Interviewer: What is the target, and where does the binder sit?

Designer: It is a type VI secretion protein from Alcaligenaceae, possibly just one domain. The binder, a nanobody, covers a patch of helices and connecting loops. Both the structures and the binding outcomes here are predictions, with nothing measured.

Interviewer: The target sequence is: MKQPVRISFVFLFAALAACTSAPSPQAADALQQVRDEYAASQFGAVARTVATSDALATAPTPMRVEALKLQAFSYCVIGYRQLCEDSFARILQLQPSFELAPNETGHPQWGPAFRSAKAAQVH

The starting nanobody is: QVQLQESGGGLVQPGGSLRLSCAASGLTSSIINMGWFRQAPGKEREFVAMILPADGRTDYADSVKGRFTISRDNGKNTVYLQMDSLKPEDTAVYYCAAYVRGRDSSGYPVFSYSWGQGTQVTVSS

Predicted complex (target, then binder):
Amino acid sequence: MKQPVRISFVFLFAALAACTSAPSPQAADALQQVRDEYAASQFGAVARTVATSDALATAPTPMRVEALKLQAFSYCVIGYRQLCEDSFARILQLQPSFELAPNETGHPQWGPAFRSAKAAQVH
Amino acid sequence: QVQLQESGGGLVQPGGSLRLSCAASGLTSSIINMGWFRQAPGKEREFVAMILPADGRTDYADSVKGRFTISRDNGKNTVYLQMDSLKPEDTAVYYCAAYVRGRDSSGYPVFSYSWGQGTQVTVSS
Repeated sequence: MKQPVRISFVFLFAALAACTSAPSPQAADALQQVRDEYAASQFGAVARTVATSDALATAPTPMRVEALKLQAFSYCVIGYRQLCEDSFARILQLQPSFELAPNETGHPQWGPAFRSAKAAQVH
Repeated sequence: QVQLQESGGGLVQPGGSLRLSCAASGLTSSIINMGWFRQAPGKEREFVAMILPADGRTDYADSVKGRFTISRDNGKNTVYLQMDSLKPEDTAVYYCAAYVRGRDSSGYPVFSYSWGQGTQVTVSS
């Protein structure tokens, strides 16, 4: 006389909320355009693309930060120092812990601009 | 590769003027901007002025605005820094700089500064 052991299979529904919005195709295309313009030293175009792209303005934070960083770099090397600082200030609003990479911090134009933006940051 | 040759430094009295020159040679089509930085003893090198060769746009540090003028020779890769109303705090080594687009050994774009040797400007009090 042996009673069968009932095995209850609990379906793991923990993965049901795993869907997050992917970046729009428009945001991905805009960021790639920014990268290509930067690599081609088209710094005015970088600044315009970042400033005018609605898709980038609503993109996930990592993409917005990269675009704003390339915009800051571009503004600094084409002599728009206040706009360079403003772009870094915008990065710091999105990500207060943001730091330039070690190979970026020593740049004679955007290094000081980033430090200025960071010093103006409200704690 | 870009090489920079500076000239025009010296000793001047407060309120005086100097004109610095910088000639670029080599791969000058790769130059994004040219300009001047300065370094006083015990201080970090600081931005002074820049000019964009493509359209002639200029920018200045706040400390020199209205006193210094950067310009370029027509059709040439020479820039000038006219320094007027000089003050003792302008005493420094002045470096010509060119921000250039180059490529690494893999052909990937890299951006870097080429620097001149520096020229001493001394404003005696």

Numbering runs sequentially along each chain. How do they meet?

Designer: The nanobody's CDR2 lies against target I78 through R81, where binder D59 forms a salt bridge with R81. CDR3 reaches from the target's Y38 to F43 stretch across to H107, P108 and Q109. CDR1 and the framework contribute too. Each mutant is compared with the parent, meaning the best design so far.

Interviewer: What happens with P109→D + F111→L, both in CDR3?

Designer: Predicted binding is greatly reduced. In the parent, binder P109 rests on target A39, and F111 lies against target Y38, A39, S41 and F43. The mutant has no reliable pose, so its new contacts are unknown, and the two replacements share the result.

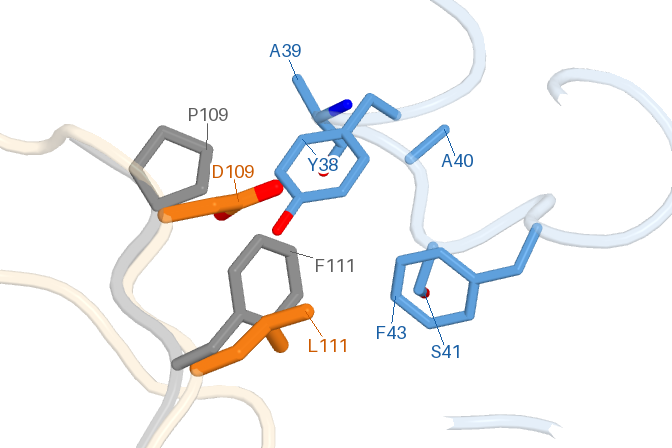
P109→D + F111→L laid onto the parent's pose near target Y38, A39 and F43, with old side chains gray, new ones orange and target residues blue. Throughout, dashed lines are the polar contacts of just the one model drawn; the text follows the consensus of the predictions, so the two can differ.

Interviewer: And Y99→N + G102→R in the same loop?

Designer: This pair is expected to hurt badly. Binder Y99 leans on target V77 and H107 and hydrogen-bonds to H107, while G102 has no consistent contact. The mutant removes a ring and puts a bulky cation at a flexible position. Either could explain why its placement becomes uncertain.

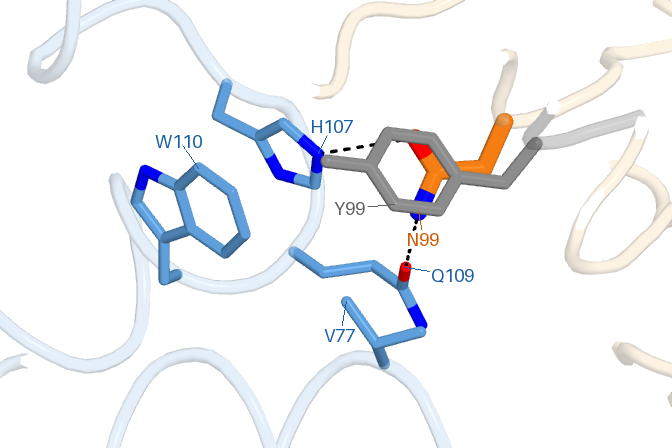
Y99→N with target V77, H107, Q109 and W110.

Interviewer: How does Y99→F + P109→N compare?

Designer: It ranks far lower, with no dependable binding arrangement. Phenylalanine keeps the ring but lacks the hydroxyl for bonding to target H107. Asparagine replaces the rigid proline beside target A39 with something polar and more flexible. Their effects can't be separated here.

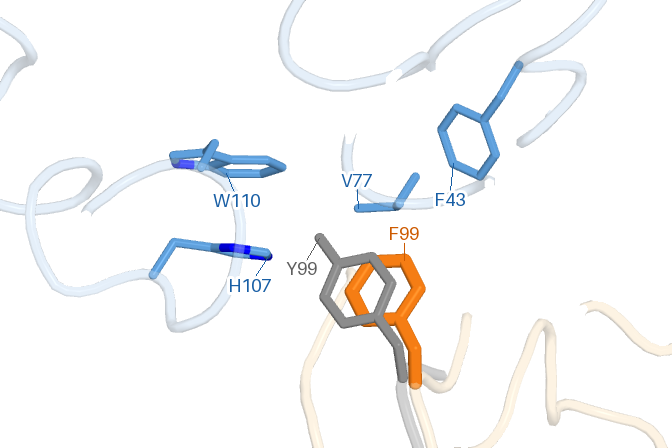
Y99→F laid onto the parent's pose beside target F43, V77, H107 and W110.

Interviewer: What about F111→L alone?

Designer: The modelled interaction gets much weaker, and the pose is unresolved. Leucine is still hydrophobic, but it is smaller and branched. In this parent, it may be unable to cover the surface that the flat ring covers around target Y38 and F43.

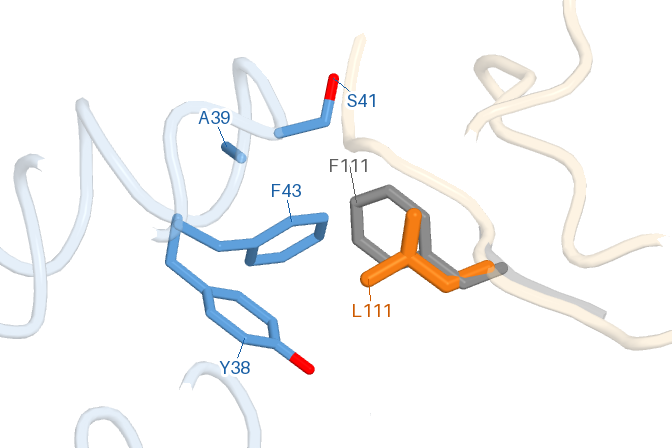
F111→L laid onto the parent's pose near target Y38, A39, S41 and F43.

Interviewer: And F111→P?

Designer: That is predicted to be very damaging, leaving no convincing complex. Proline has little reach and restricts the backbone, so it probably cannot take over the ring's contacts with the target's Y38 to F43 stretch.

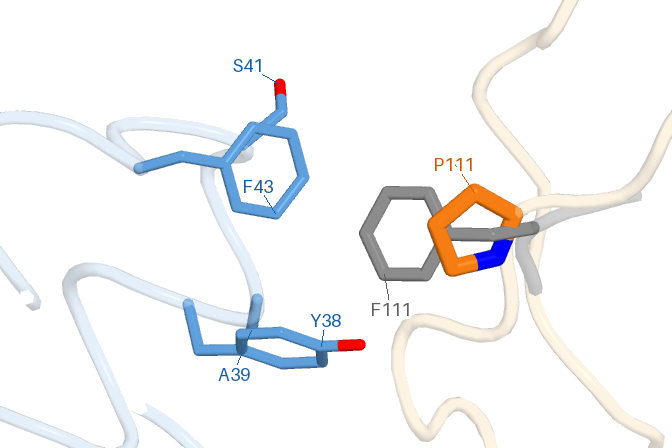
F111→P laid onto the parent's pose near target Y38, A39, S41 and F43.

Interviewer: What does Y99→N do by itself?

Designer: Predicted binding falls sharply, even without G102→R. Asparagine can form hydrogen bonds, but it offers much less surface than tyrosine does to target V77 and H107. With the rest of this parent unchanged, it may leave a gap, though the pose is too uncertain to show one.

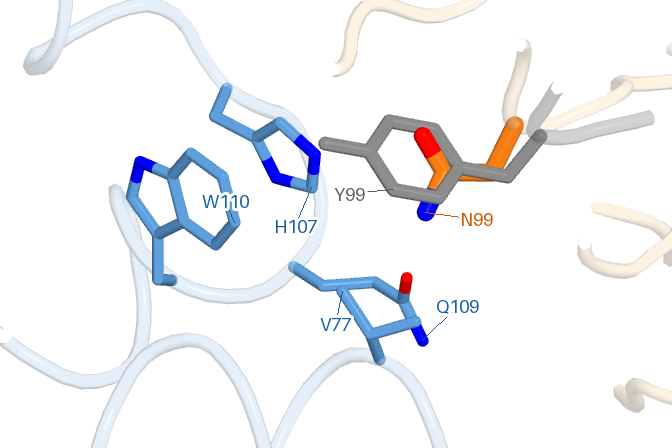
Y99→N among target V77, H107, Q109 and W110.

Interviewer: Further along CDR3, how does Y113→L fare?

Designer: It ranks far below the parent. Binder Y113 lies along target H107, P108 and Q109 and hydrogen-bonds to Q109. Leucine changes the shape and removes the polar group. With no trustworthy pose for the mutant, it is unclear which change matters.

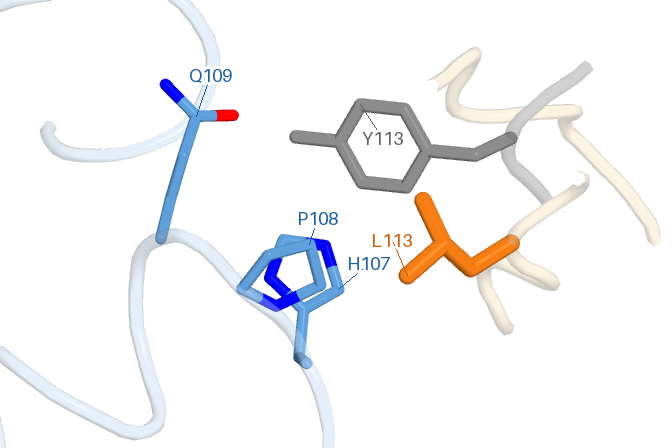
Y113→L beside target H107, P108 and Q109.

Interviewer: What about Y99→G?

Designer: That is expected to hurt a great deal, and the nanobody has no clear placement. Glycine leaves no side chain to meet target V77 or bond to H107, and it may also loosen the base of CDR3.

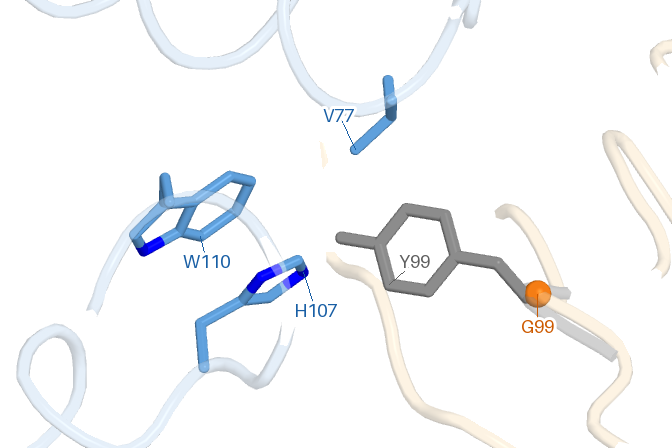
Y99→G laid onto the parent's pose near target V77, H107 and W110.

Interviewer: And F111→L + Y113→F?

Designer: The modelled interaction is again much weaker, without a reliable pose. Phenylalanine at binder position 113 keeps a ring but gives up the hydroxyl that can bond to target Q109. Since F111→L is already damaging alone, all we learn is that Y113→F doesn't rescue it.

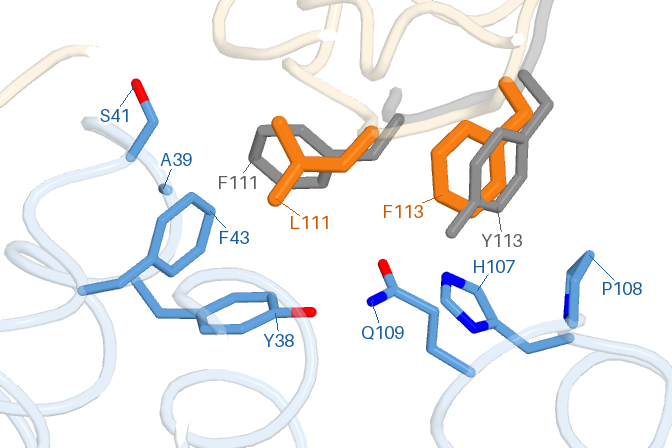
F111→L + Y113→F laid onto the parent's pose near target Y38, F43, H107, P108 and Q109.

Interviewer: What does Y99→F + Y113→F give?

Designer: Predicted binding is heavily reduced, and the arrangement becomes uncertain. Both rings remain and only their hydroxyls go. That suggests this parent depends on hydrogen bonding to target H107, Q109 or both, and that rings alone are not enough there.

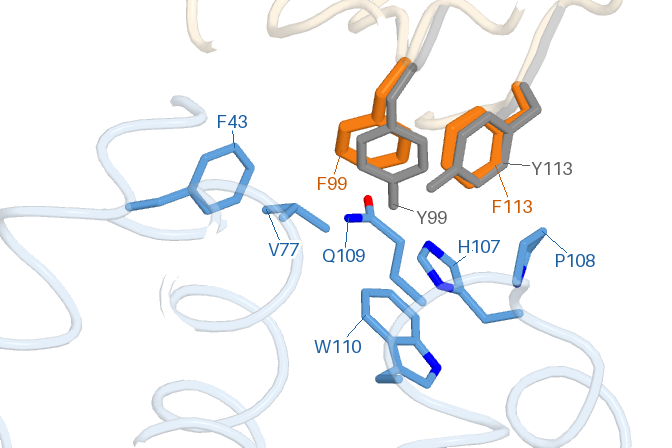
Y99→F + Y113→F laid onto the parent's pose near target V77, H107, P108 and Q109.

Interviewer: How about R57→K in CDR2 + R101→S in CDR3?

Designer: The combination is predicted to be highly damaging. Binder R57 hydrogen-bonds to the backbone of target I78 and G79 and rests on Y80. Binder R101 bonds to the backbone of target A39 and touches A40. Lysine keeps the charge without arginine's flat, multi-donor tip, and serine is far shorter. No credible pose emerges, and either loss could be responsible.

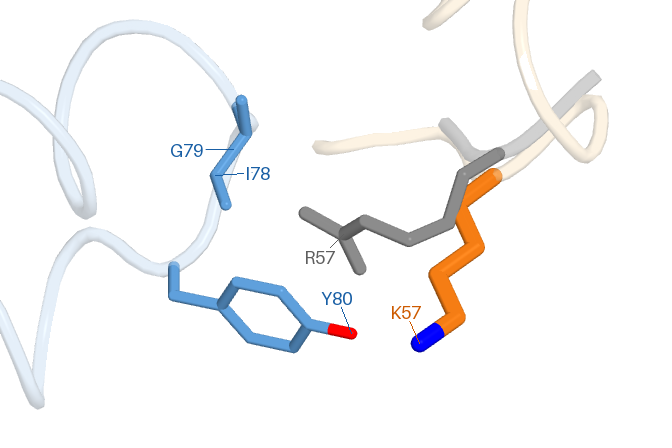
R57→K laid onto the parent's pose beside target I78, G79 and Y80.

Interviewer: And R57→G alone?

Designer: This mutant ranks much lower and has no well-defined pose. Glycine can neither reach the target backbone at I78 and G79 nor cover Y80. With only one residue changed, the result points to the arginine as an anchor for CDR2.

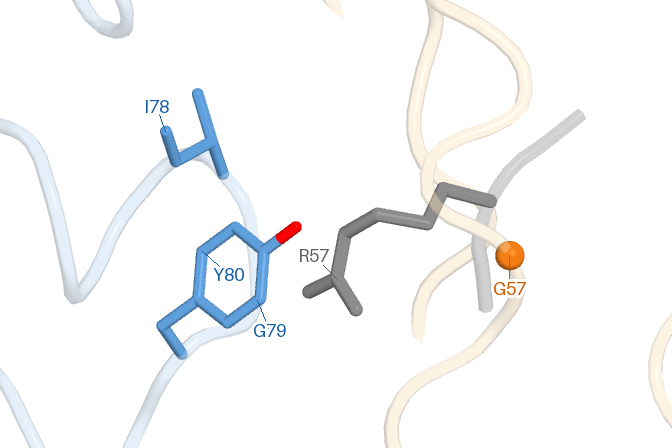
R57→G laid onto the parent's pose beside target I78, G79 and Y80.

Interviewer: What happens with Y99→N + F111→L?

Designer: Predicted binding is improved, and this mutant becomes the parent. Binder N99 gives up the ring's packing but hydrogen-bonds to both target H107 and Q109. L111 keeps target Y38 and F43 while trading A39 and S41 for V77 and W110. Elsewhere, binder Y108 gains contact with target R35 and a hydrogen bond to E66, and R57 now packs against I78. Binder R57 and R101 lose their bonds to the target backbone at G79 and A39 respectively, and D59 leaves G79.

Each replacement is very damaging alone, so the gain belongs to the pair. Plausibly, removing the tyrosine makes room for leucine to settle against target V77 and W110, and leucine supplies the packing that asparagine lacks.

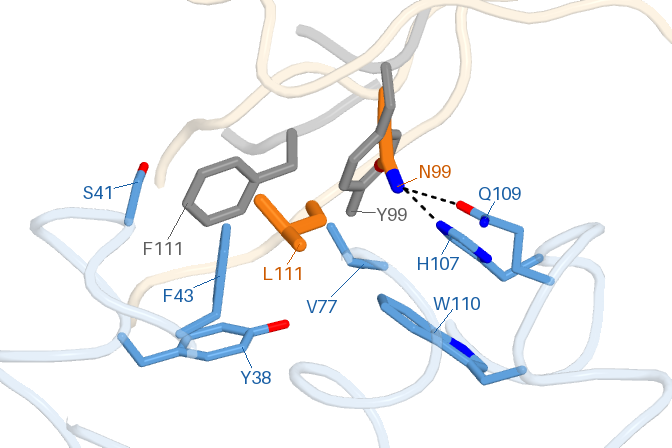
Y99→N + F111→L with target Y38, F43, V77, H107, Q109 and W110.

Interviewer: On that parent, what does P109→D do?

Designer: The modelled interaction gets far weaker. Binder P109 sits against target Y38 and A39, whereas aspartate only grazes A39. Binder Y108 loses target R35 and E66, and M50 loses I78, although framework F47 gains contact with target R81. A charge probably suits this nonpolar spot poorly, and proline may also hold its neighbor Y108 in place. The parent keeps its proline.

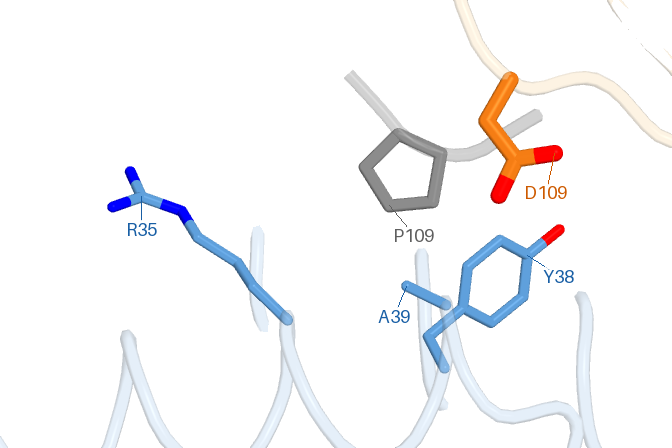
P109→D near target R35, Y38 and A39.

Interviewer: And Y113→P?

Designer: It is predicted to be advantageous, and it is carried forward into the parent. Proline keeps the packing with target H107 and P108 but gives up Q109, including the hydrogen bond. Binder R57 also stops packing against target I78. These contacts alone don't explain the gain. Proline may steady the end of CDR3, and with binder N99 now bonding to target Q109, the tyrosine may be dispensable. Y113→L had no such support in the starting design.

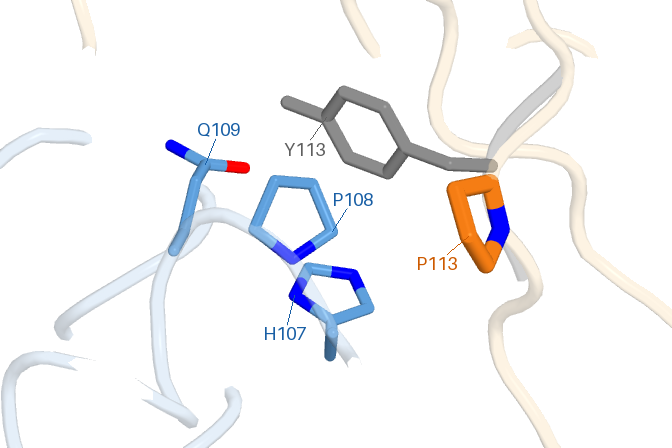
Y113→P beside target H107, P108 and Q109.

Interviewer: How does L52→F in CDR2 + N99→Y in CDR3 fare?

Designer: It ranks far lower, so the parent stays. The nanobody takes a different pose. Binder L52 had rested on target I78, but F52 meets target P108 and P112. Y99 exchanges asparagine's bonds to target H107 and Q109 for a bond to the backbone of P102 and contact with G106. The larger side chains may not fit the earlier arrangement, though neither can be blamed individually.

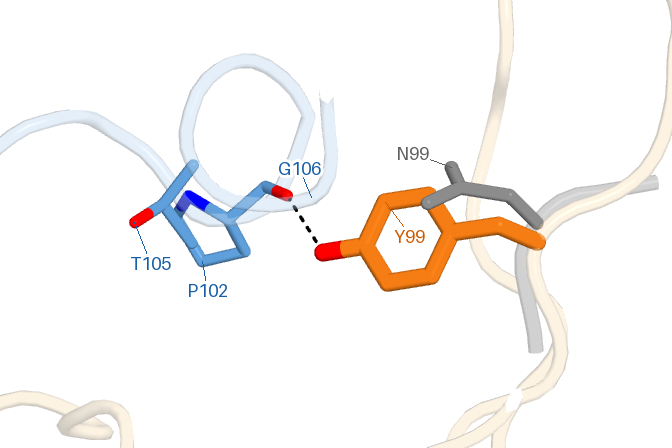
N99→Y with the old binder laid onto the new pose, near target P102, T105 and G106.

Interviewer: Which design is best overall?

Designer: The one carrying Y99→N + F111→L + Y113→P. It ranks far higher than the start, and its interface is confidently predicted.

Its sequence is: QVQLQESGGGLVQPGGSLRLSCAASGLTSSIINMGWFRQAPGKEREFVAMILPADGRTDYADSVKGRFTISRDNGKNTVYLQMDSLKPEDTAVYYCAANVRGRDSSGYPVLSPSWGQGTQVTVSS

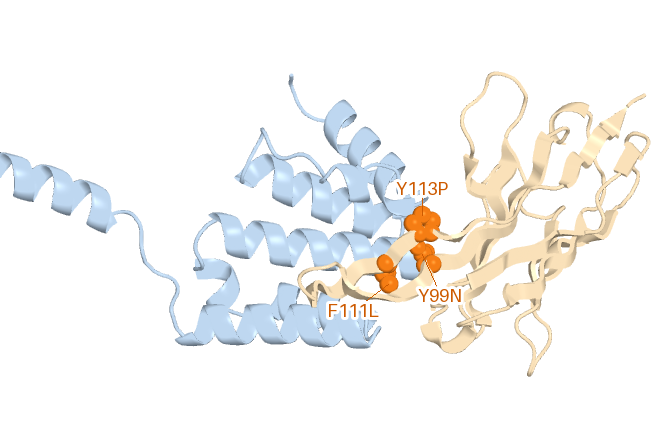
The whole final complex, with the target pale blue, the binder pale orange and side chains that differ from the start as orange spheres.

Interviewer: So what does this target want from a binder?

Designer: The predictions favor a matched pair in CDR3: leucine at 111 against the target's hydrophobic Y38, F43, V77 and W110, and a small hydrogen-bonding asparagine at 99 for target H107 and Q109. Alongside that pair, they favor proline at 113 against target H107 and P108. Another proline, at binder position 109, covers target Y38 and A39, while binder Y108 reaches target R35 and E66.

In CDR2, the favored design keeps arginine at 57 for the target's I78 backbone and Y80. It also keeps nonpolar M50 and L52 on target I78 and the salt bridge from D59 to target R81, although those residues' individual contributions are untested.

The predictions argue against stripping the side chain from binder position 57, putting aspartate at 109, or placing rings at 52 and 99 together. They also argue against shrinking only one of the starting rings at 99 and 111, because the modelled site accepts asparagine and leucine there only as partners.